# Mutating a nanobody against an ATP-dependent zinc protease

The target was an ATP-dependent zinc protease from a Bdellovibrionales bacterium.

Target sequence: MKKKPEKGILGWREIIAIPTLGIKQINVKVDTGAQTSALHVTNLKVKKRGRTKFAYFRVHPKQKSSLPIIETKAKIKDFRRIRSSNGIVSERPVIDVDIVIGQNKFQIELNLVNRDLMGYRMLLGRSAMKGRYLVDSGKSYQQSKHRKKRKKHI

Starting nanobody sequence: QVQLVESGGGLVQPGGSLRLSCAASGSTVSDFPMGWYRQAPGKQRELVAHISLDGETLYADSVKGRFTISRDNAKNTVYLQMNSLKPEDTAVYYCNEALFTLVGSSLIGLEPDGSWGQGTQVTVSS

Structure prediction before any mutation:
Amino acid sequence: MKKKPEKGILGWREIIAIPTLGIKQINVKVDTGAQTSALHVTNLKVKKRGRTKFAYFRVHPKQKSSLPIIETKAKIKDFRRIRSSNGIVSERPVIDVDIVIGQNKFQIELNLVNRDLMGYRMLLGRSAMKGRYLVDSGKSYQQSKHRKKRKKHI
Amino acid sequence: QVQLVESGGGLVQPGGSLRLSCAASGSTVSDFPMGWYRQAPGKQRELVAHISLDGETLYADSVKGRFTISRDNAKNTVYLQMNSLKPEDTAVYYCNEALFTLVGSSLIGLEPDGSWGQGTQVTVSS
């Protein structure tokens, strides 16, 4: 019996999907110090299609590997000024994406970052976790154990 | 609204060459990553050639070394030069905006948002 009115548990890192961007698996670091989630991208270009701006970019979801490469696009919601940990302020595109964590699918905002995120491709910020998850800083893959177990060498 | 018209297909013997053209109107081909897809009877449409916004090119393994994608911004046209054609290249060829996943050496096209043109038939037969 397992019916409890409580938030789910994230490890300090998880494996998630981003169906909106065609990303089946990506390692994410949980970052309670950041409000908005961030995605490391390369080859970032902004193009206007009618009155709408689109970000075209590549994602390398597997850390320490040049493959796979996913080239994708997303509608830009707005641009935000974001200060990095080294104090540099940059204006970054922000997009809306659906993510899948465990069995939960929901929308979050992502800012697109053209530099490394401390060895991770994605940081999951507070706005994605508020009302949904607590973080166990001592554990990994609490919502993605089954993805880890099913994962073959990629 | 973007319209893409494919042309240049035909019947050719194995080993022959064809040059396909994709003329765009309502938009500029240099504003999109572009690609050539093909669909043989009973098979799913597959991305065979891709040209990025930066002009870098990628090819499916089945056509690498034989096909060349290019873009002529002055004519607002994307081309596919097809050399050393094989019967396995027989298909209807389409151009469109192209995004991809590259897994190992496998080039996998994402479904584009826009509609497809009528395509141009390429038949390689002796």

All structures and binding effects described here were predicted by computer, and none was measured in a laboratory.

(1) The first design made L99→I in the nanobody's CDR3 loop, where the leucine nestled against target residues Y56, E71, T72 and K73. For this mutation, the predicted binding verdict was strongly unfavorable, and the starting design remained the incumbent. The variant could not be placed on the target with confidence. Isoleucine is the same size as leucine but branches closer to the backbone, so this spot probably depended on leucine's shape as well as its hydrophobicity.

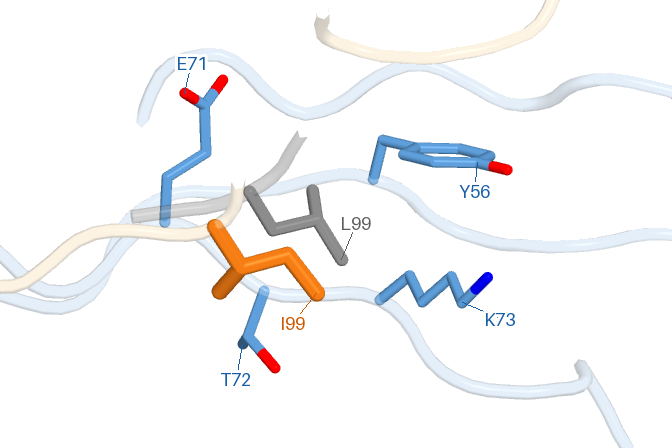
L99→I beside target Y56, E71, T72 and K73, with the old side chain in gray, the new one in orange and target residues in blue. Dashes in these pictures mark polar contacts in a single prediction; some don't hold up in repeat predictions, and the text doesn't count them.

(2) In CDR2, S52→Y replaced a serine that only grazed target R58 and E71. Against the target, this made for a far worse predicted binder, and the serine stayed. No reliable bound structure emerged. A likely explanation is that the large tyrosine ring had too little room: a residue that makes little contact does not necessarily have free space around it.

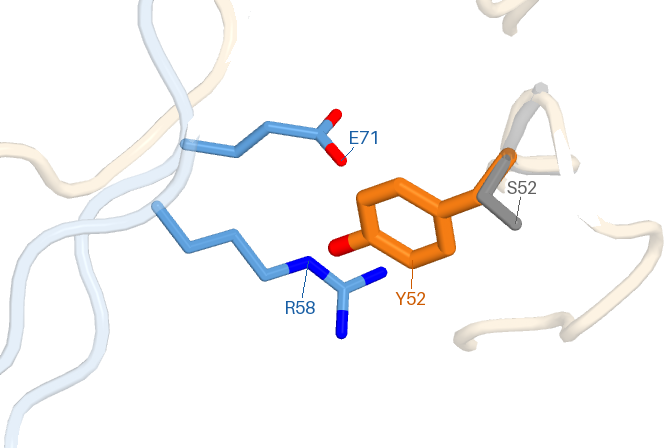
S52→Y, overlaid on the incumbent's pose, near target R58 and E71.

(3) F100→R changed a CDR3 phenylalanine that lay against target R58, I69 and E71 and shared a backbone-to-backbone hydrogen bond with E71. The computed verdict on this variant was inconsequential, so the incumbent kept F100. The arginine preserved the backbone bond and the packing against E71, and added a salt bridge to that glutamate. However, it brought a positive charge close to target R58, and neither it nor binder L102 packed against target I69 any longer. The gains and losses plausibly cancelled.

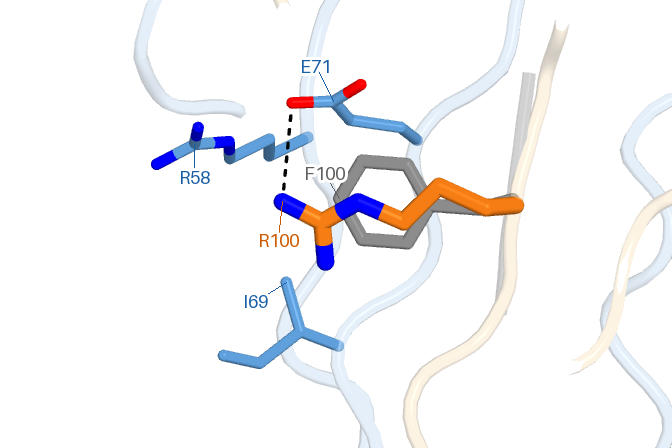
F100→R with target R58, I69 and E71.

(4) F100→E put the opposite charge in place of the same ring, which had rested on target R58, I69 and E71. Where this mutation was made, predicted affinity fell steeply, and it was not kept. There was no trustworthy pose to inspect, but repulsion from target E71 is a reasonable guess. Arginine could offset the loss of the ring by pairing with E71, whereas glutamate would have set one acid beside another.

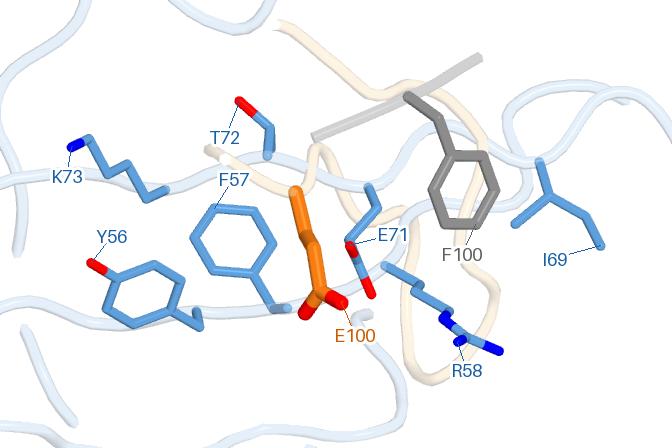
F100→E, overlaid on the incumbent's pose, among target residues including Y56, R58, I69 and E71.

(5) Further along CDR3, L102→V shortened a leucine that touched target L67 and I69 and hydrogen-bonded to I69, backbone to backbone. The variant seemed, by prediction, to bind about as strongly as the incumbent, which stayed in place. Valine held on to L67 and the backbone bond but gave up the packing against I69. That side-chain contact was apparently dispensable.

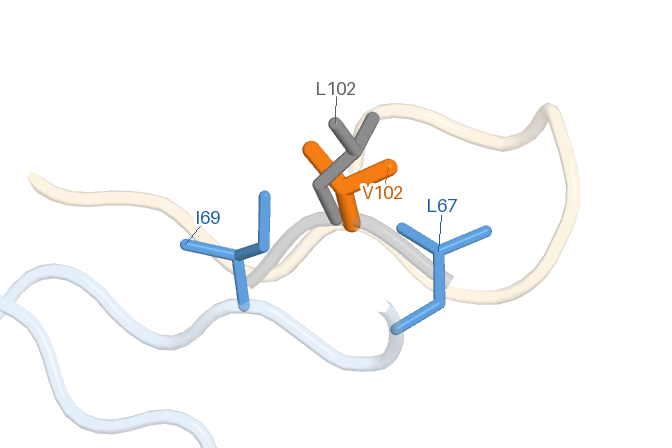
L102→V next to target L67 and I69.

(6) L58→R altered a CDR2 leucine that had no consistent contact with the target. Here the predicted binding verdict was strongly favorable, and the design became the incumbent. The only notable neighbor of the new arginine was the target's own R58, which happens to share its number. Two nearby positive charges would ordinarily repel, so the contacts did not explain the gain.

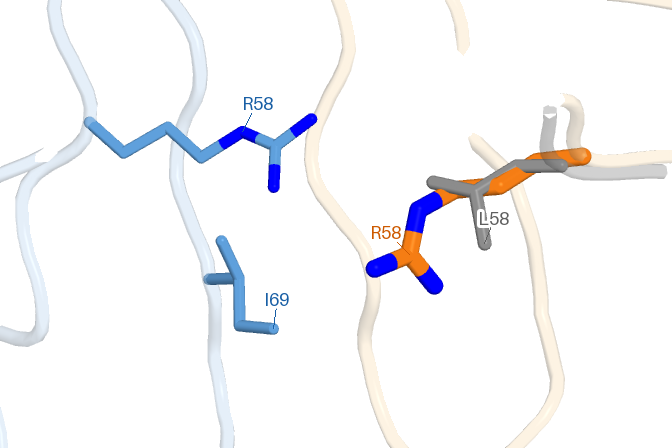
The binder's L58→R near target R58 and I69.

(7) With L58→R carried forward, D113→Q replaced a CDR3 aspartate that formed a salt bridge with target K73. This made for a much worse binder in the model, and D113 was retained. The glutamine only brushed K73. A neutral amide can form hydrogen bonds but cannot balance a lysine's charge, so the result suggested that this ion pair mattered greatly, even with binder E97 available to the same lysine.

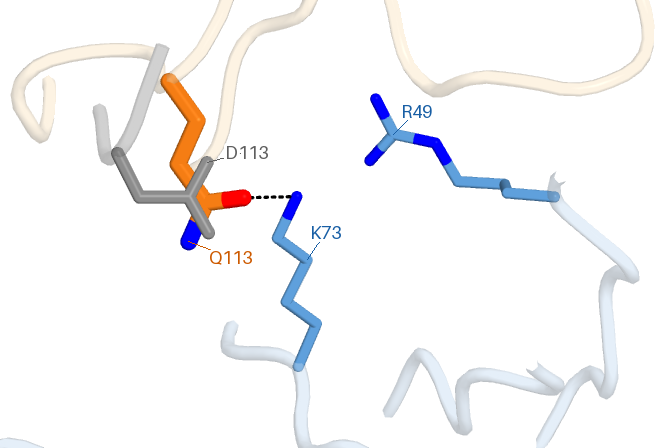
D113→Q with target R49 and K73.

(8) S52→A removed the hydroxyl from the CDR2 serine that sat at the edge of contact with target R58 and E71. The computed verdict was detrimental, and the incumbent stood. Alanine still skimmed R58 but no longer E71, and binder E97 lost its packing against target Y56 and K73. Since tyrosine had also fared badly, the position appeared to suit a side chain both small and polar, perhaps because the hydroxyl helped to position its neighbors.

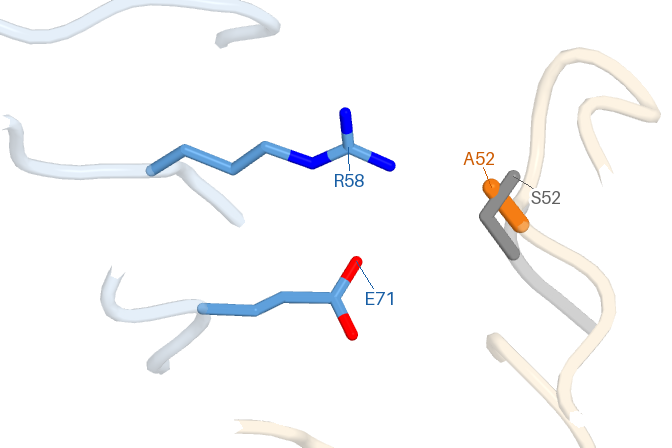
S52→A beside target R58 and E71.

(9) T101→V exchanged a hydroxyl for a methyl group on a CDR3 threonine that leaned against target I70. With this mutation, predicted affinity climbed, and it joined L58→R in the incumbent. Valine touched the same isoleucine. Threonine and valine have nearly the same shape, so the benefit probably came from presenting a fully nonpolar surface to a nonpolar partner.

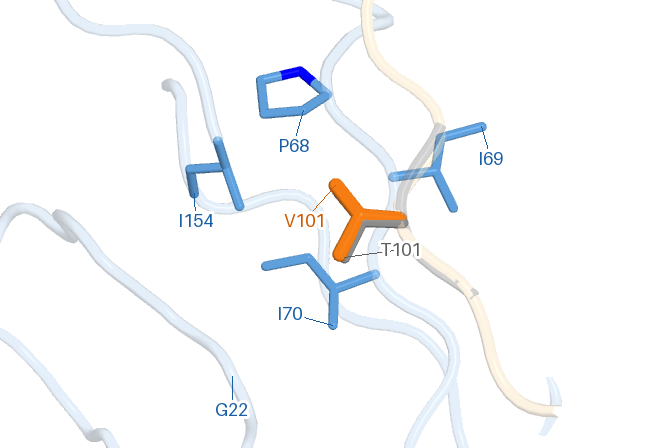
T101→V with target I70 and nearby G22, P68, I69 and I154.

(10) L53→I rearranged a CDR2 leucine that lay across target K45, K47 and Y56. This variant was expected to bind about as strongly as the incumbent and was not adopted. Isoleucine kept the same partners, and binder F32 picked up contact with target Y56. The same substitution had been very costly at position 99, but here the flexible lysine side chains may have accommodated either shape.

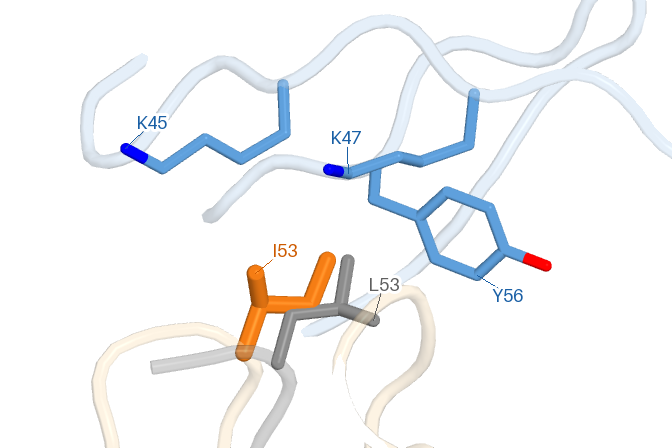
L53→I against target K45, K47 and Y56.

(11) V101→L lengthened the recently installed CDR3 valine, which rested on target I70. The modelled binding verdict was unfavorable, so valine stayed. Leucine still reached I70, and binder D31 gained packing against target K47, leaving no lost contact to blame. One possibility is that valine's compact, beta-branched shape better suited a stretch of loop whose flanking residues bonded to the target's backbone.

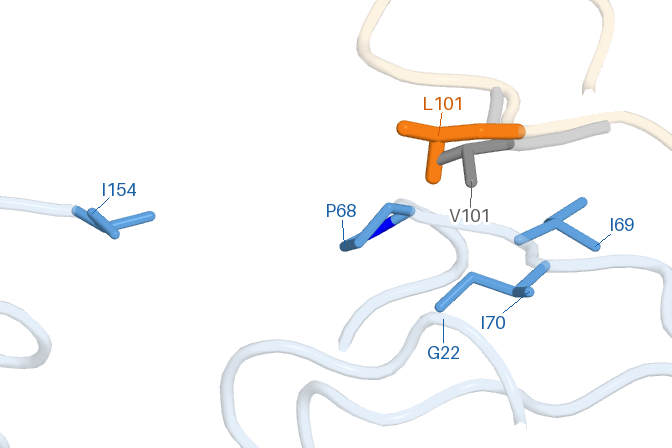
V101→L with target I70 and nearby G22, P68, I69 and I154.

(12) L110→Q replaced a CDR3 leucine that made only glancing contact with target E71 and T72. Against the target, this made for a better predicted binder, and the incumbent became L58→R + T101→V + L110→Q. The glutamine formed a hydrogen bond to the backbone of E71. Elsewhere, binder F100 gained packing against target R58 relative to the previous incumbent, while binder E97 lost its packing against target K73. The improvement most likely came from turning an underused hydrophobic side chain into a polar one with a specific partner.

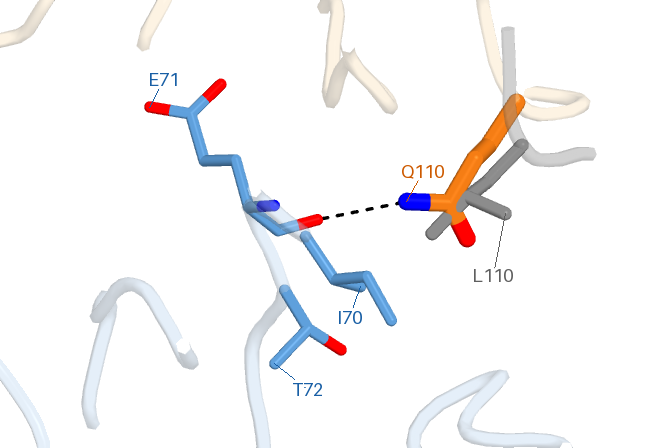
L110→Q alongside target I70, E71 and T72.

(13) A98→L enlarged a CDR3 alanine that scarcely reached target E71. The computed verdict on this design was severely detrimental, and it was dropped. The model gave no dependable binding arrangement. Position 98 lies between binder E97 and L99, both of which engaged the target, so the extra bulk may have distorted the loop that presented them.

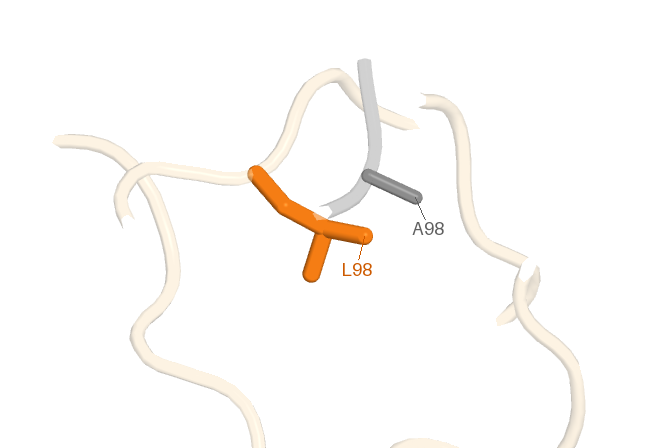
A98→L in the binder, with no target residue close enough to be drawn.

(14) V101→W put the largest aromatic side chain in place of the valine touching target I70. Predicted affinity slipped, and the incumbent kept V101. Tryptophan maintained contact with I70 and also reached target G22, but touching more of the target did not help. Together with the leucine result, this suggested that a compact fit counted for more here than added hydrophobic area.

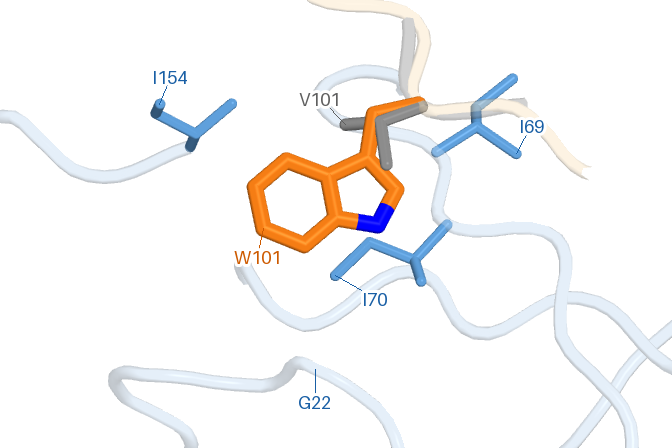
V101→W among target G22, I69, I70 and I154.

(15) E56→D shortened a CDR2 glutamate that formed a salt bridge with target R58. In the prediction, the variant seemed to bind about as strongly as the incumbent, so E56 remained. Aspartate preserved the salt bridge, and binder D54 gained a hydrogen bond to target N43. Either acid could apparently reach the long, flexible arginine.

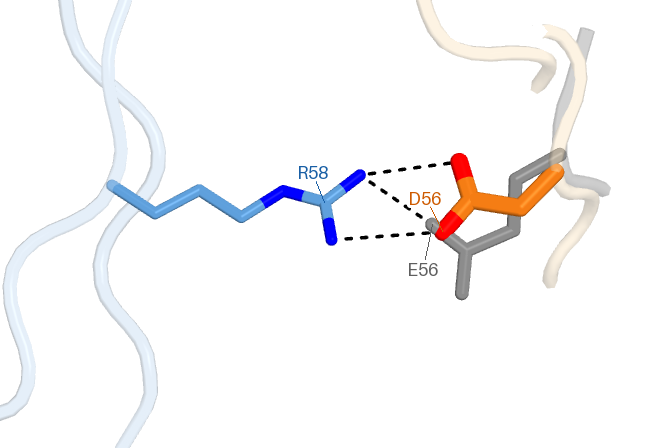
E56→D facing target R58.

(16) G104→F added a ring to a CDR3 glycine that lightly touched target L67. The predicted binding verdict was unfavorable, and the glycine was kept. Phenylalanine made no more than the same faint contact with L67. It may have restricted a backbone that needed glycine's flexibility, without finding useful packing in return.

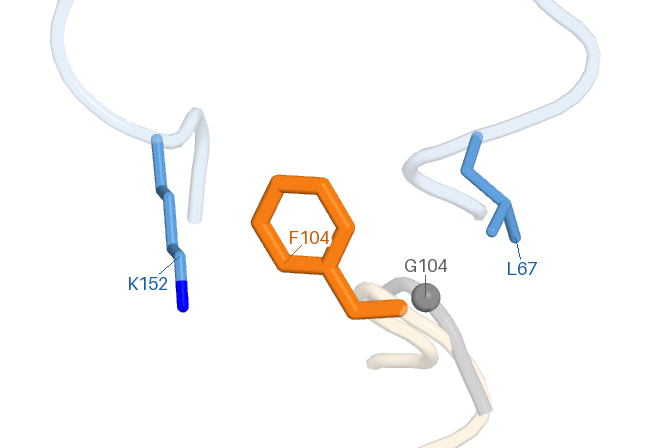
G104→F near target L67 and K152.

(17) H50→R replaced a CDR2 histidine that hydrogen-bonded to target E71. This made for a worse predicted binder, leaving the incumbent unchanged. The arginine formed a salt bridge with E71 but also came close to the positive charge of target R58. Binder E97 gained a salt bridge with target R49, while binder D31 lost a backbone hydrogen bond to that residue. Repulsion and rearrangement may have outweighed the new ion pairs, although L58→R had shown that proximity to target R58 was not always harmful.

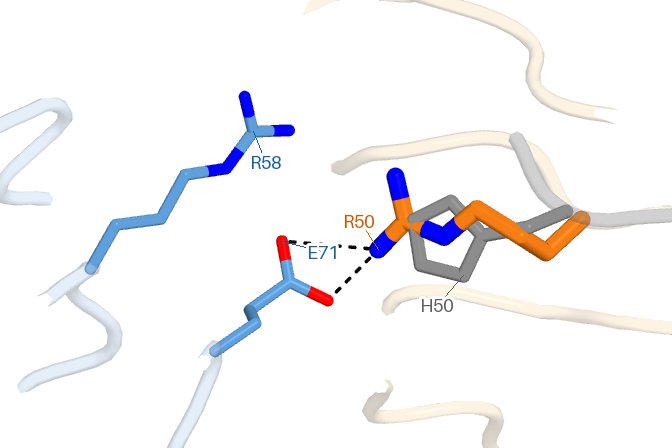
H50→R with target R58 and E71.

The best design overall was L58→R + T101→V + L110→Q, reached in design 12. It was predicted to bind far better than the starting nanobody, and its interface was modelled with confidence.

Final nanobody sequence: QVQLVESGGGLVQPGGSLRLSCAASGSTVSDFPMGWYRQAPGKQRELVAHISLDGETRYADSVKGRFTISRDNAKNTVYLQMNSLKPEDTAVYYCNEALFVLVGSSLIGQEPDGSWGQGTQVTVSS

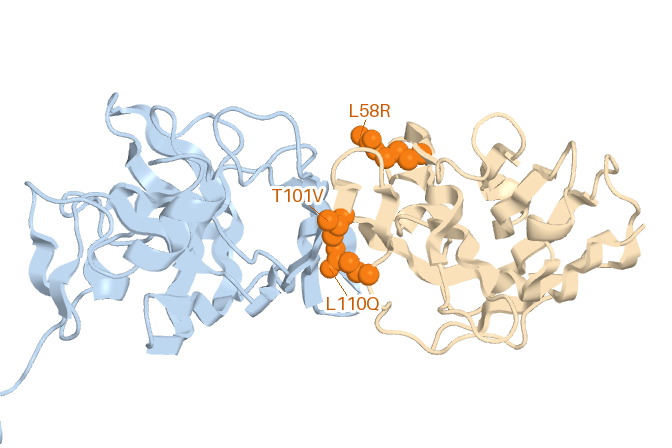
The whole final complex, with the target in pale blue, the binder in pale orange and the side chains of L58→R + T101→V + L110→Q as orange spheres.

For this target, the predictions favored a CDR3 that ran along the strand from target I69 to K73, with binder positions 100 and 102 hydrogen-bonded to its backbone. Along that stretch of the binder, they preferred leucine over isoleucine at 99 and a compact, nonpolar valine at 101. There was more latitude at 100, which accepted phenylalanine or arginine, and at 102, which accepted leucine or valine. In CDR2, either leucine or isoleucine at 53 covered target K45, K47 and Y56, while D31, F32 and P33 of CDR1 met target K47, R49 and Y56.

Around that core, the predictions favored well-matched polar groups. Binder E97 and D113 paired with target K73, and either acid at binder position 56 paired with target R58. Binder H50 hydrogen-bonded to target E71, and binder Q110 reached that residue's backbone. Arginine at binder position 58 brought a large predicted gain, though its contacts offered no rule to apply elsewhere.

The predictions argued against bulky side chains at binder positions 52, 98, 101 and 104, against removing the hydroxyl of S52 or the charge of D113, and against glutamate at 100 or arginine at 50. Extra contacts alone did not ensure better predicted binding: side chains also appeared to need the right size, shape and charge for their surroundings.